# Reshaping a nanobody against a DUF6314 protein

The target is a DUF6314 domain-containing protein from Paracoccaceae, and the sequence here may cover just one domain. The binding site lies mostly on beta strands, with loops at its margins.

Target: MTPEHIADFAGRWQLSRRIDDAQAGQVLTFDGLCEIAQTKDGGDWLYREEGHMTLPDGGRMAGTRQYLWRQVGQTIAVFFEDGRFFHDFALEPSVSADHWCDPDQYAVSYDFEDWPNWSATWTVKGPRKDYVMATKFAKFLEK

Starting nanobody: QVQLQESGGGLVQPGGSLRLSCAASGTTDTKPVNGWYRQAPGKERELVASIMMGDFILYAESVEGRFTISRDNVKNTLYLQMNSLKPEDTAMYYCRDMQTGSWGQGTQVTVSS

A model of the two together, with the target as the first chain:
């Protein structure tokens, strides 16, 4: 079973992320929670991550990230917090999208084949960037 | 060539607040400034707060909940709001454009009664 509507993403997700940064020759990990919820206006959905990044030396930094999500037909459109378009993806079992942010090329793969477990993998290449960021999401069940 | 200028430092009592600014100039195609670092006397420069990958906000654990990084993309200015300041926050603060590797000249923050 795969998601068919933005509301299928609603709720809290436990997330685990690995960043393989070839430019810096290092690996970073991030563990935390993601919440996806429709805004009170009934329009867009807020995607919010929070958790901690573990640096190669074992140090930790607190981290957050937010996007706005909007369903447009059978796709989810993703916007930065300031409203600029980022990318979109179709609600298919496995889907890819691209985003050009001069001078960097961003590519994402979403995998929904093991729903409700899902993943997103970003590959970023540019003059000063060369990293792969893989994130796995599992449904967070409250006690 | 990008020039970075920090401002907003000064002397403040413990528990006080300061807001640092970092303005980028010297180019028509300015890149977003994305990190704040600090260096206390006799210590190495350390990352305090960052906006990574355009939208991923990171804080050192020592400042989490007290400092807030933000950016005004129209003005190409990076901010650091520092609340509940402690003597341990005393340092020279630098902004950095990590894409070009450029550093600002620094602004001194001194937290003392």
């Amino acid at each position: 079973m795969t998601p068919e509507h933005i509301a299928d993403f609603a709720g809290r997700w436990q997330l685990s992320r690995r960043i393989d940064d070839a430019q810096a020759g290092q690996v970073l990990t991030f563990d935390g929670l993601c919440e996806i919820a429709q805004t009170k206006d009934g329009g867009d959905w807020l995607y919010r991550e929070e958790g901690h990044m573990t640096l190669p030396d074992g140090g930790r930094m607190a981290g957050t990230r937010q996007y706005l999500w909007r369903q447009v037909g059978q796709t989810i459109a993703v916007f930065f917090e300031d409203g600029r378009f980022f990318h979109d993806f179709a609600l298919e079992p496995s889907v890819s999208a691209d985003h050009w942010c001069d001078p960097d090329q961003y590519a994402v793969s979403y995998d929904f084949e093991d729903w409700p477990n899902w993943s997103a993998t970003w590959t970023v290449k540019g003059p000063r960037k060369d990293y792969v960021m893989a994130t796995k999401f599992a449904k967070f069940l409250e006690k | 060539q990008v020039q970075l200028q920090e401002s907003g430092g000064g002397l403040v009592q413990p528990g006080g607040s300061l807001r640092l600014s970092c303005a980028a100039s010297g180019t028509t195609d300015t890149k977003p400034v994305n990190g704040w670092y600090r260096q206390a006397p006799g210590k190495e420069r350390e990352l305090v707060a960052s906006i990574m990958m355009g939208d991923f906000i990171l804080y050192a654990e020592s400042v989490e909940g007290r400092f807030t990084i933000s950016r005004d993309n129209v003005k190409n200015t990076l901010y650091l709001q520092m609340n509940s300041l402690k003597p341990e926050d005393t340092a020279m603060y630098y902004c950095r454009d990590m894409q070009t590797g450029s550093w600002g000249q620094g602004t001194q923050v001194t937290v003392s009664s």

Numbering runs sequentially along each chain, with no antibody scheme. The structures and binding effects below may be plausible, but all are computed, not measured. Each candidate is built on the baseline, the best design so far, and compared with it.

## M53F/D55E

Problem: In the binder's CDR2, M53 rests on target I19 and Y131, while D55 lies against target R65 and Y67, hydrogen bonding to the latter. What do two larger side chains do?

Solution: Predicted affinity holds steady, so the baseline stays. F53 adds target L28 to its neighbors, and E55 trades its old partners for target F80. The changes may offset each other.

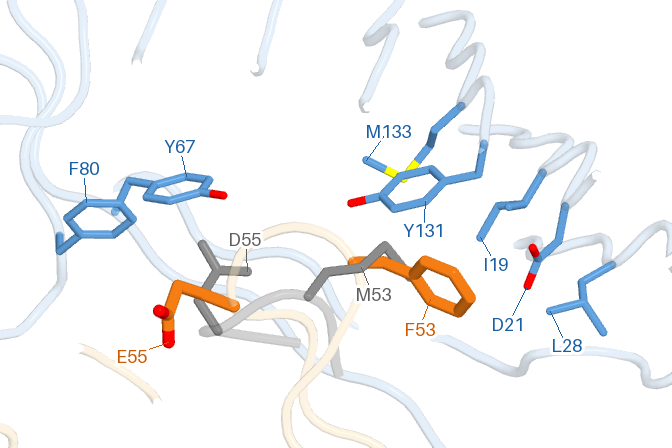
M53F/D55E near target I19, L28, Y67, F80 and Y131, with old side chains gray, new ones orange and target residues blue. Here and below, any dashes link polar atoms that lie close in one sampled model; the text follows the consensus of the predictions, so the two can differ.

## I57V/G101S

Problem: Binder I57 forms a backbone hydrogen bond with target T64, and G101 in CDR3 has no lasting contact. Do these small swaps matter?

Solution: Predicted affinity hardly moves. V57 keeps the bond, which needs no particular side chain, and S101 finds no steady partner.

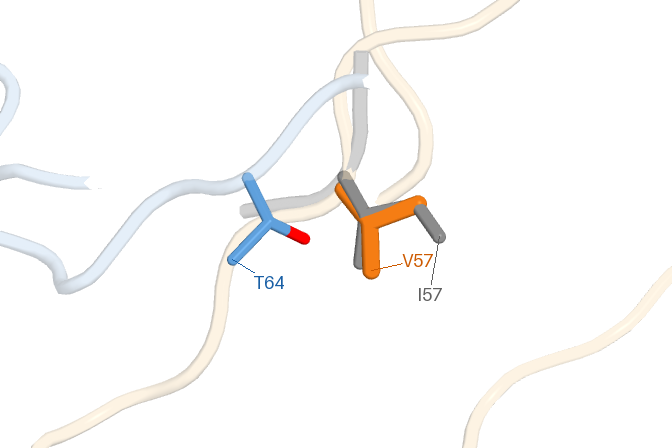
I57V beside target T64.

## D55F/T100I

Problem: Binder D55 meets target R65 and Y67, while T100 in CDR3 only grazes target R128. What if both become hydrophobic?

Solution: There is no real change in predicted affinity. F55 leans on R65 without the Y67 hydrogen bond, and I100 makes no lasting contact. That bond appears dispensable.

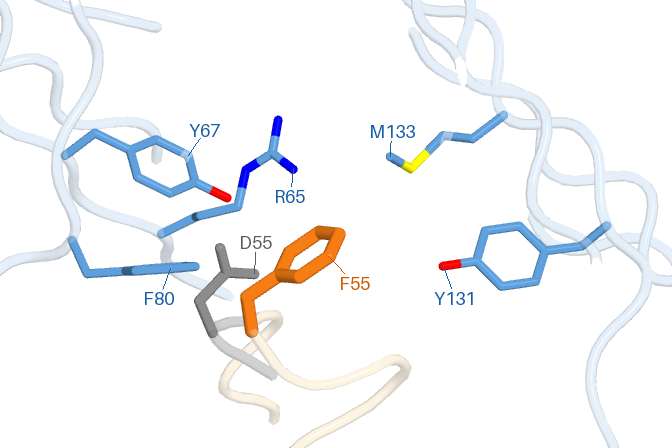
D55F with target R65, Y67 and F80.

## D55G/Y59Q

Problem: This candidate removes the binder side chain facing target R65 and Y67, and replaces Y59, whose backbone bonds to that of target A62. How does it fare?

Solution: Predicted affinity is about level. Q59 preserves the backbone bond, while G55 only brushes the target. Binder G54 gains a backbone hydrogen bond to target Y67, and binder M53 and E61 reach target Y106 and H52, perhaps compensating.

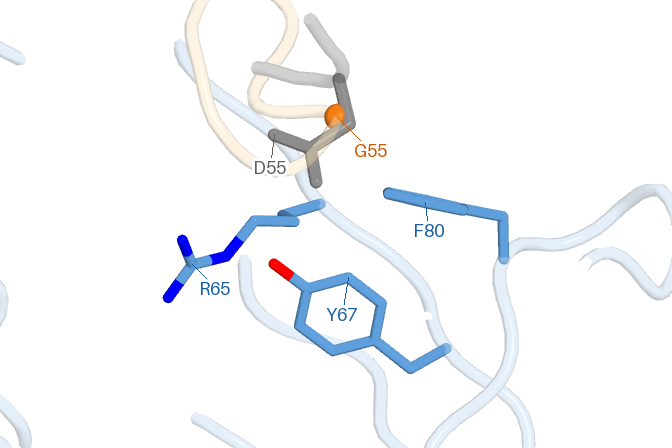
D55G near target R65, Y67 and F80.

## D55G/Q99W

Problem: Binder D55 again gives up its hold on target R65 and Y67. What happens if Q99, which rests on target R128 from CDR3, also becomes tryptophan?

Solution: Predicted affinity decreases, and neither swap is kept. G55 behaves as before, and W99 scarcely reaches R128. Since D55G was tolerated in its previous pairing, the bulky tryptophan is the likelier cause.

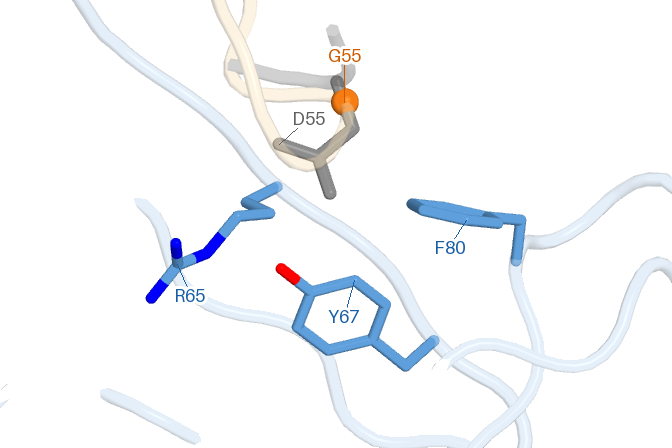
D55G alongside target R65, Y67 and F80.

## F56V/L58R

Problem: In CDR2, binder F56 sits among target F30, M53, G63, T64 and R65, and L58 lies on target M53 and M61. Can valine and arginine stand in?

Solution: Predicted affinity decreases sharply. The model cannot place the binder reliably, so there are no new contacts to interpret. Removing a ring and putting a charge against methionines could both disrupt this oily patch.

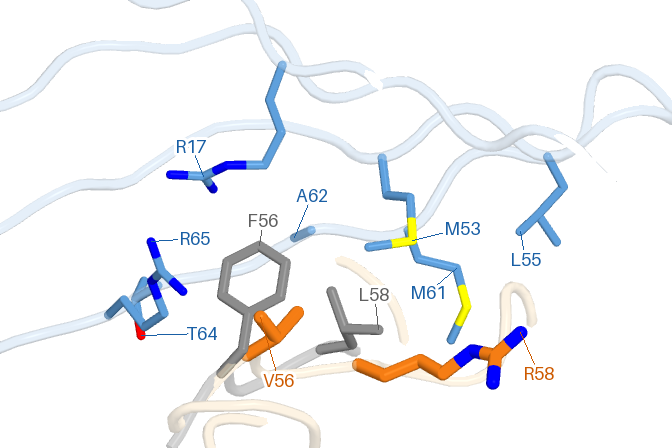
F56V/L58R with target M53, M61, T64 and R65.

## Q99E

Problem: Binder Q99 touches target R128. What does a negative charge of nearly the same shape do?

Solution: Predicted affinity increases, and Q99E joins the baseline. E99 forms a salt bridge with target K129, which probably outweighs repulsion from nearby target D104. CDR2 adjusts too: D55 exchanges its R65 contact and Y67 hydrogen bond for a salt bridge with target R84, G54 bonds to Y67, and M53 reaches target Y106.

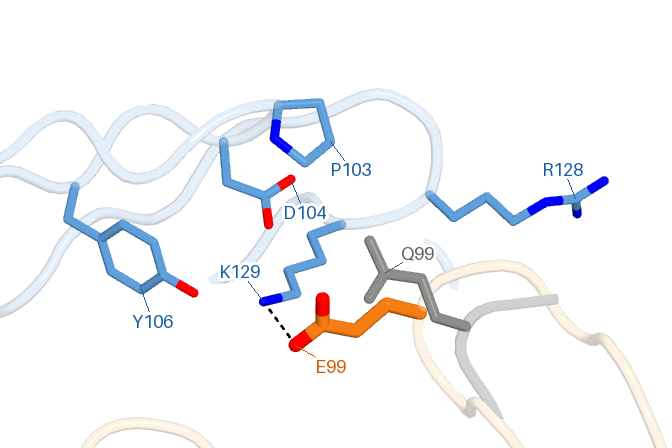
Q99E among target D104, R128 and K129.

## F56W

Problem: Binder F56 covers target F30, M53 and the stretch from G63 to R65. Is a bigger ring useful?

Solution: Predicted affinity stays much the same. W56 reaches target R17 and I19 but leaves G63 and T64, and the salt bridge from binder D55 disappears. The larger ring seems simply to redistribute contacts.

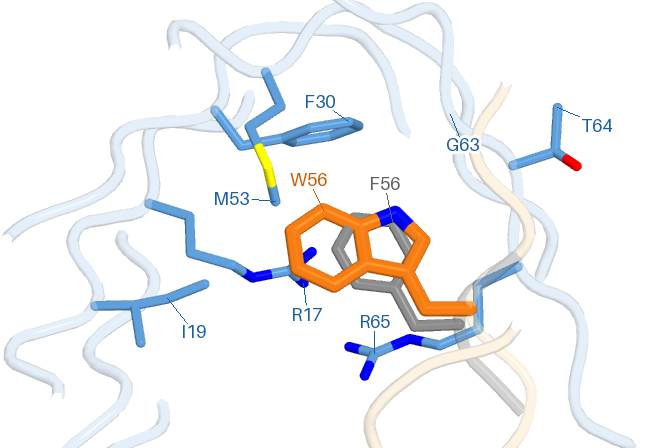
W56 replacing F56 near target R17, I19, F30, M53 and R65.

## G54E/I57T

Problem: Binder G54 and I57 use their backbones to bond with target Y67 and T64, respectively. What do polar side chains add?

Solution: The pair leaves predicted affinity essentially unchanged. T57 adds a hydrogen bond to T64, but E54 loses the Y67 bond and only skims target Y106 and K129. Gains and losses may cancel.

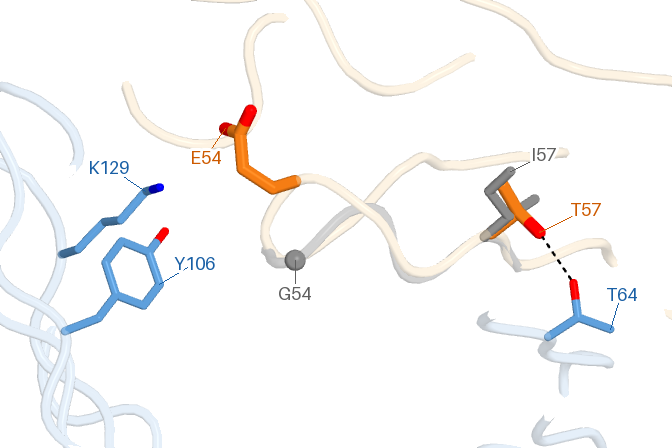
G54E/I57T near target T64, Y106 and K129, with the old binder laid onto the new pose.

## L58F

Problem: Binder L58 nestles against target M53 and M61. How does an aromatic ring compare?

Solution: A decrease in predicted affinity leaves leucine in place. F58 touches more, adding target F30 and G63, but binder F56 loses target M53, and the bonds from binder G54 and D55 vanish. The rigid ring probably crowds its neighbors.

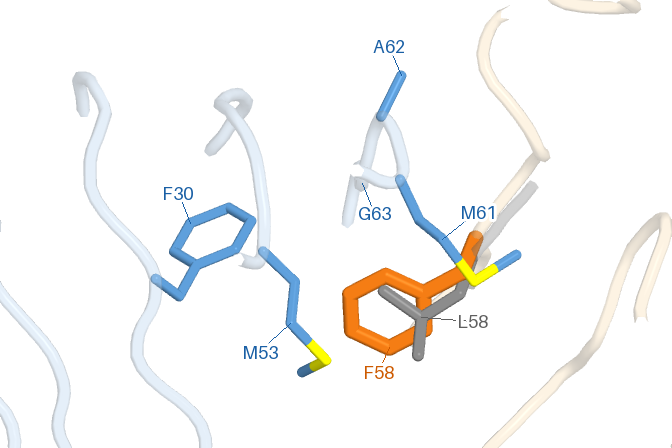
L58F with target F30, M53, M61 and G63.

## G54Y/I57V

Problem: Binder G54 and I57 hold target Y67 and T64 through backbone bonds. What follows from tyrosine at one and valine at the other?

Solution: Predicted affinity is similar to the baseline's. V57 keeps its bond. Y54 settles against target F80, F86, H99 and C101, hydrogen bonding to H99. Losing the Y67 bond and binder D55's salt bridge may balance those gains.

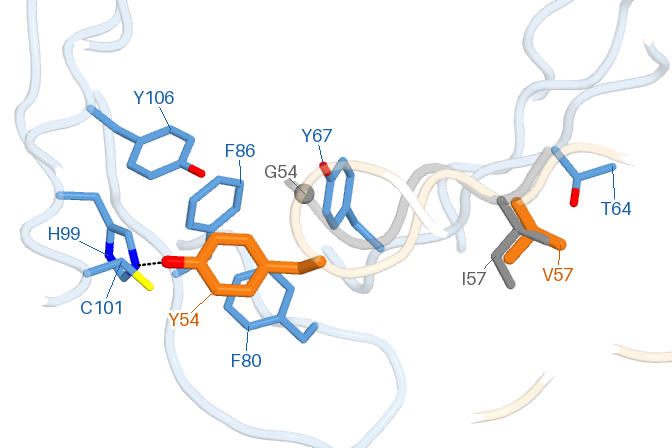
G54Y/I57V with target T64, Y67, F80, F86, H99 and C101.

## I57V/L58S

Problem: Binder I57 pairs with the backbone of target T64, and L58 covers target M53 and M61. Can both be smaller?

Solution: This time predicted affinity decreases steeply. V57 retains its bond, but S58 touches only M61, and other CDR2 contacts fall away. I57V was tolerated twice before, which points to L58S: serine is probably too small and polar for the methionine pair.

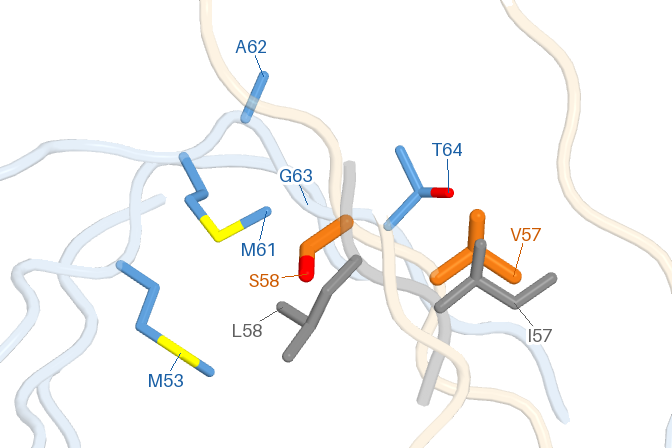
I57V/L58S beside target M53, M61 and T64.

## I57K/E99D

Problem: Binder I57 offers target T64 a backbone bond, while E99 bridges to target K129 but sits near target D104. What do a lysine and a shorter acid change?

Solution: The result is an increase in predicted affinity, and both swaps enter the baseline. K57 keeps the backbone bond and adds a salt bridge with target E81. D99 still pairs with K129, without the close approach to D104. Either improvement in charge matching could be responsible.

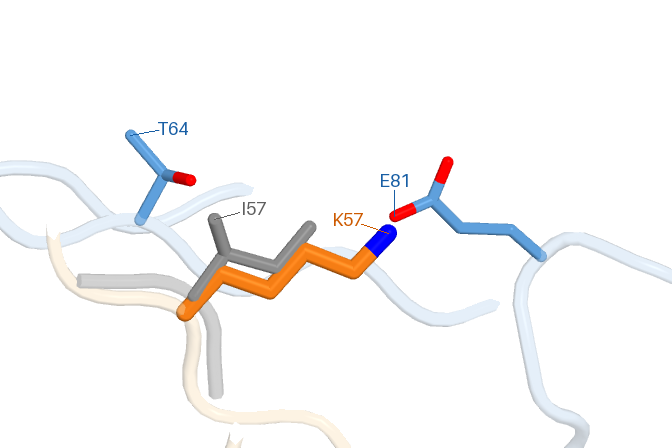
I57K with target T64 and E81.

## V33D/F56L

Problem: Binder V33 in CDR1 has no steady contact, while F56 now touches target R17, F30, M53, G63 and R65. How do aspartate and leucine perform?

Solution: Predicted affinity increases, making this the new baseline. D33 gives target K129 a second acidic partner, while L56 retains only F30 and R65. CDR1 also engages a target loop: binder D29 meets P103, and T30 touches C101 and bonds to the D102 backbone. This new grip may explain the gain, though the swaps are not tested separately.

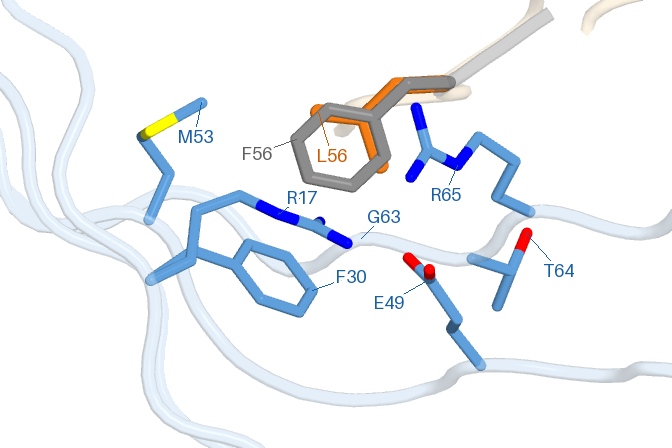
F56L near target R17, F30, M53, G63 and R65.

## L56A/D99N

Problem: Binder L56 rests on target F30 and R65, and D99 touches target R128 and bridges to K129. What if one shrinks and the other loses its charge?

Solution: Predicted affinity barely shifts, and the baseline stands. A56 makes only glancing contact, and N99 touches K129 without a salt bridge. Binder D33 may supply enough charge, and a new backbone hydrogen bond from binder G54 to target R65 may compensate.

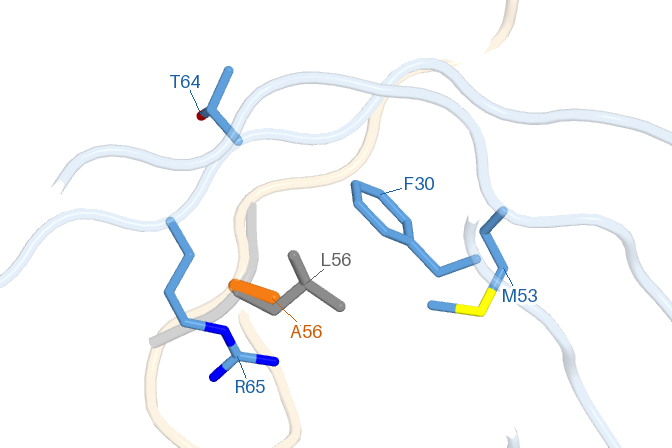
L56A near target F30, M53, T64 and R65.

## D29L/D55N

Problem: Binder D29 in CDR1 lies on target P103 and bridges to R128, while D55 now just grazes target T64, R65 and F80. What happens without these two charges?

Solution: Predicted affinity decreases, so both swaps are dropped. N55 rests on F80, but L29 has no stable partner, and binder T30 lets go of target C101 and D102. Given the earlier tolerance at 55, losing D29's anchor is the likelier explanation.

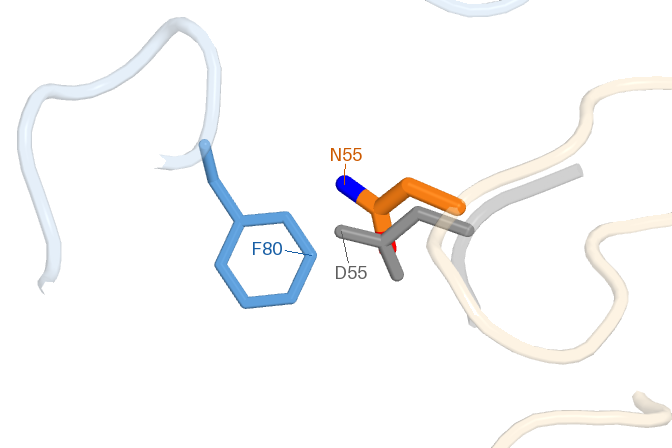
D55N beside target F80.

## The resulting design

The best design carries V33D/F56L/I57K/Q99D. Its predicted affinity is far higher than the starting nanobody's, and its interface is modelled with confidence.

Final nanobody: QVQLQESGGGLVQPGGSLRLSCAASGTTDTKPDNGWYRQAPGKERELVASIMMGDLKLYAESVEGRFTISRDNVKNTLYLQMNSLKPEDTAMYYCRDMDTGSWGQGTQVTVSS

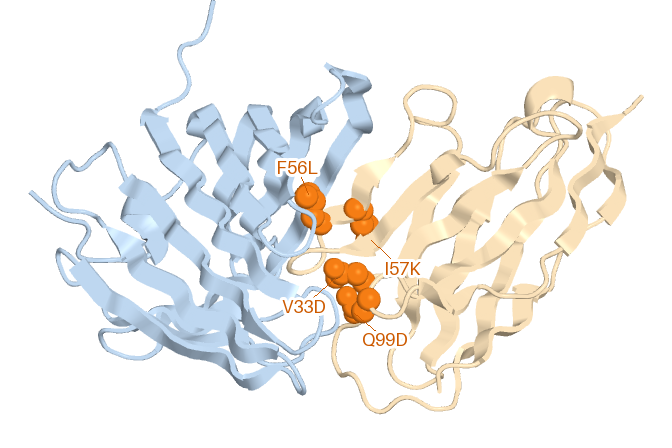
The final complex, with the target pale blue, the binder pale orange and side chains that differ from the start as orange spheres.

## What this target wants

The predictions favor a CDR2 that pairs its backbone with a target strand, binder 57 to T64 and 59 to A62. Between them, leucine at 58 suits target M53 and M61, and every candidate replacing it loses predicted affinity. Binder M53 adds hydrophobic contact with target I19, Y131 and M133. Leucine suffices at 56, and the baseline's predicted affinity survives several swaps at 54 and 55.

Around that core, the predictions favor matched charges: an acid at binder 29 for target R128, acids at 33 and 99 for K129, and lysine at 57 for E81. The charge at 99 appears less important once D33 is present.

They argue against aromatic, charged or small polar residues at 58, and probably against tryptophan at 99 or a hydrophobic residue at 29. Extra contacts from larger rings bring no predicted gain in these candidates.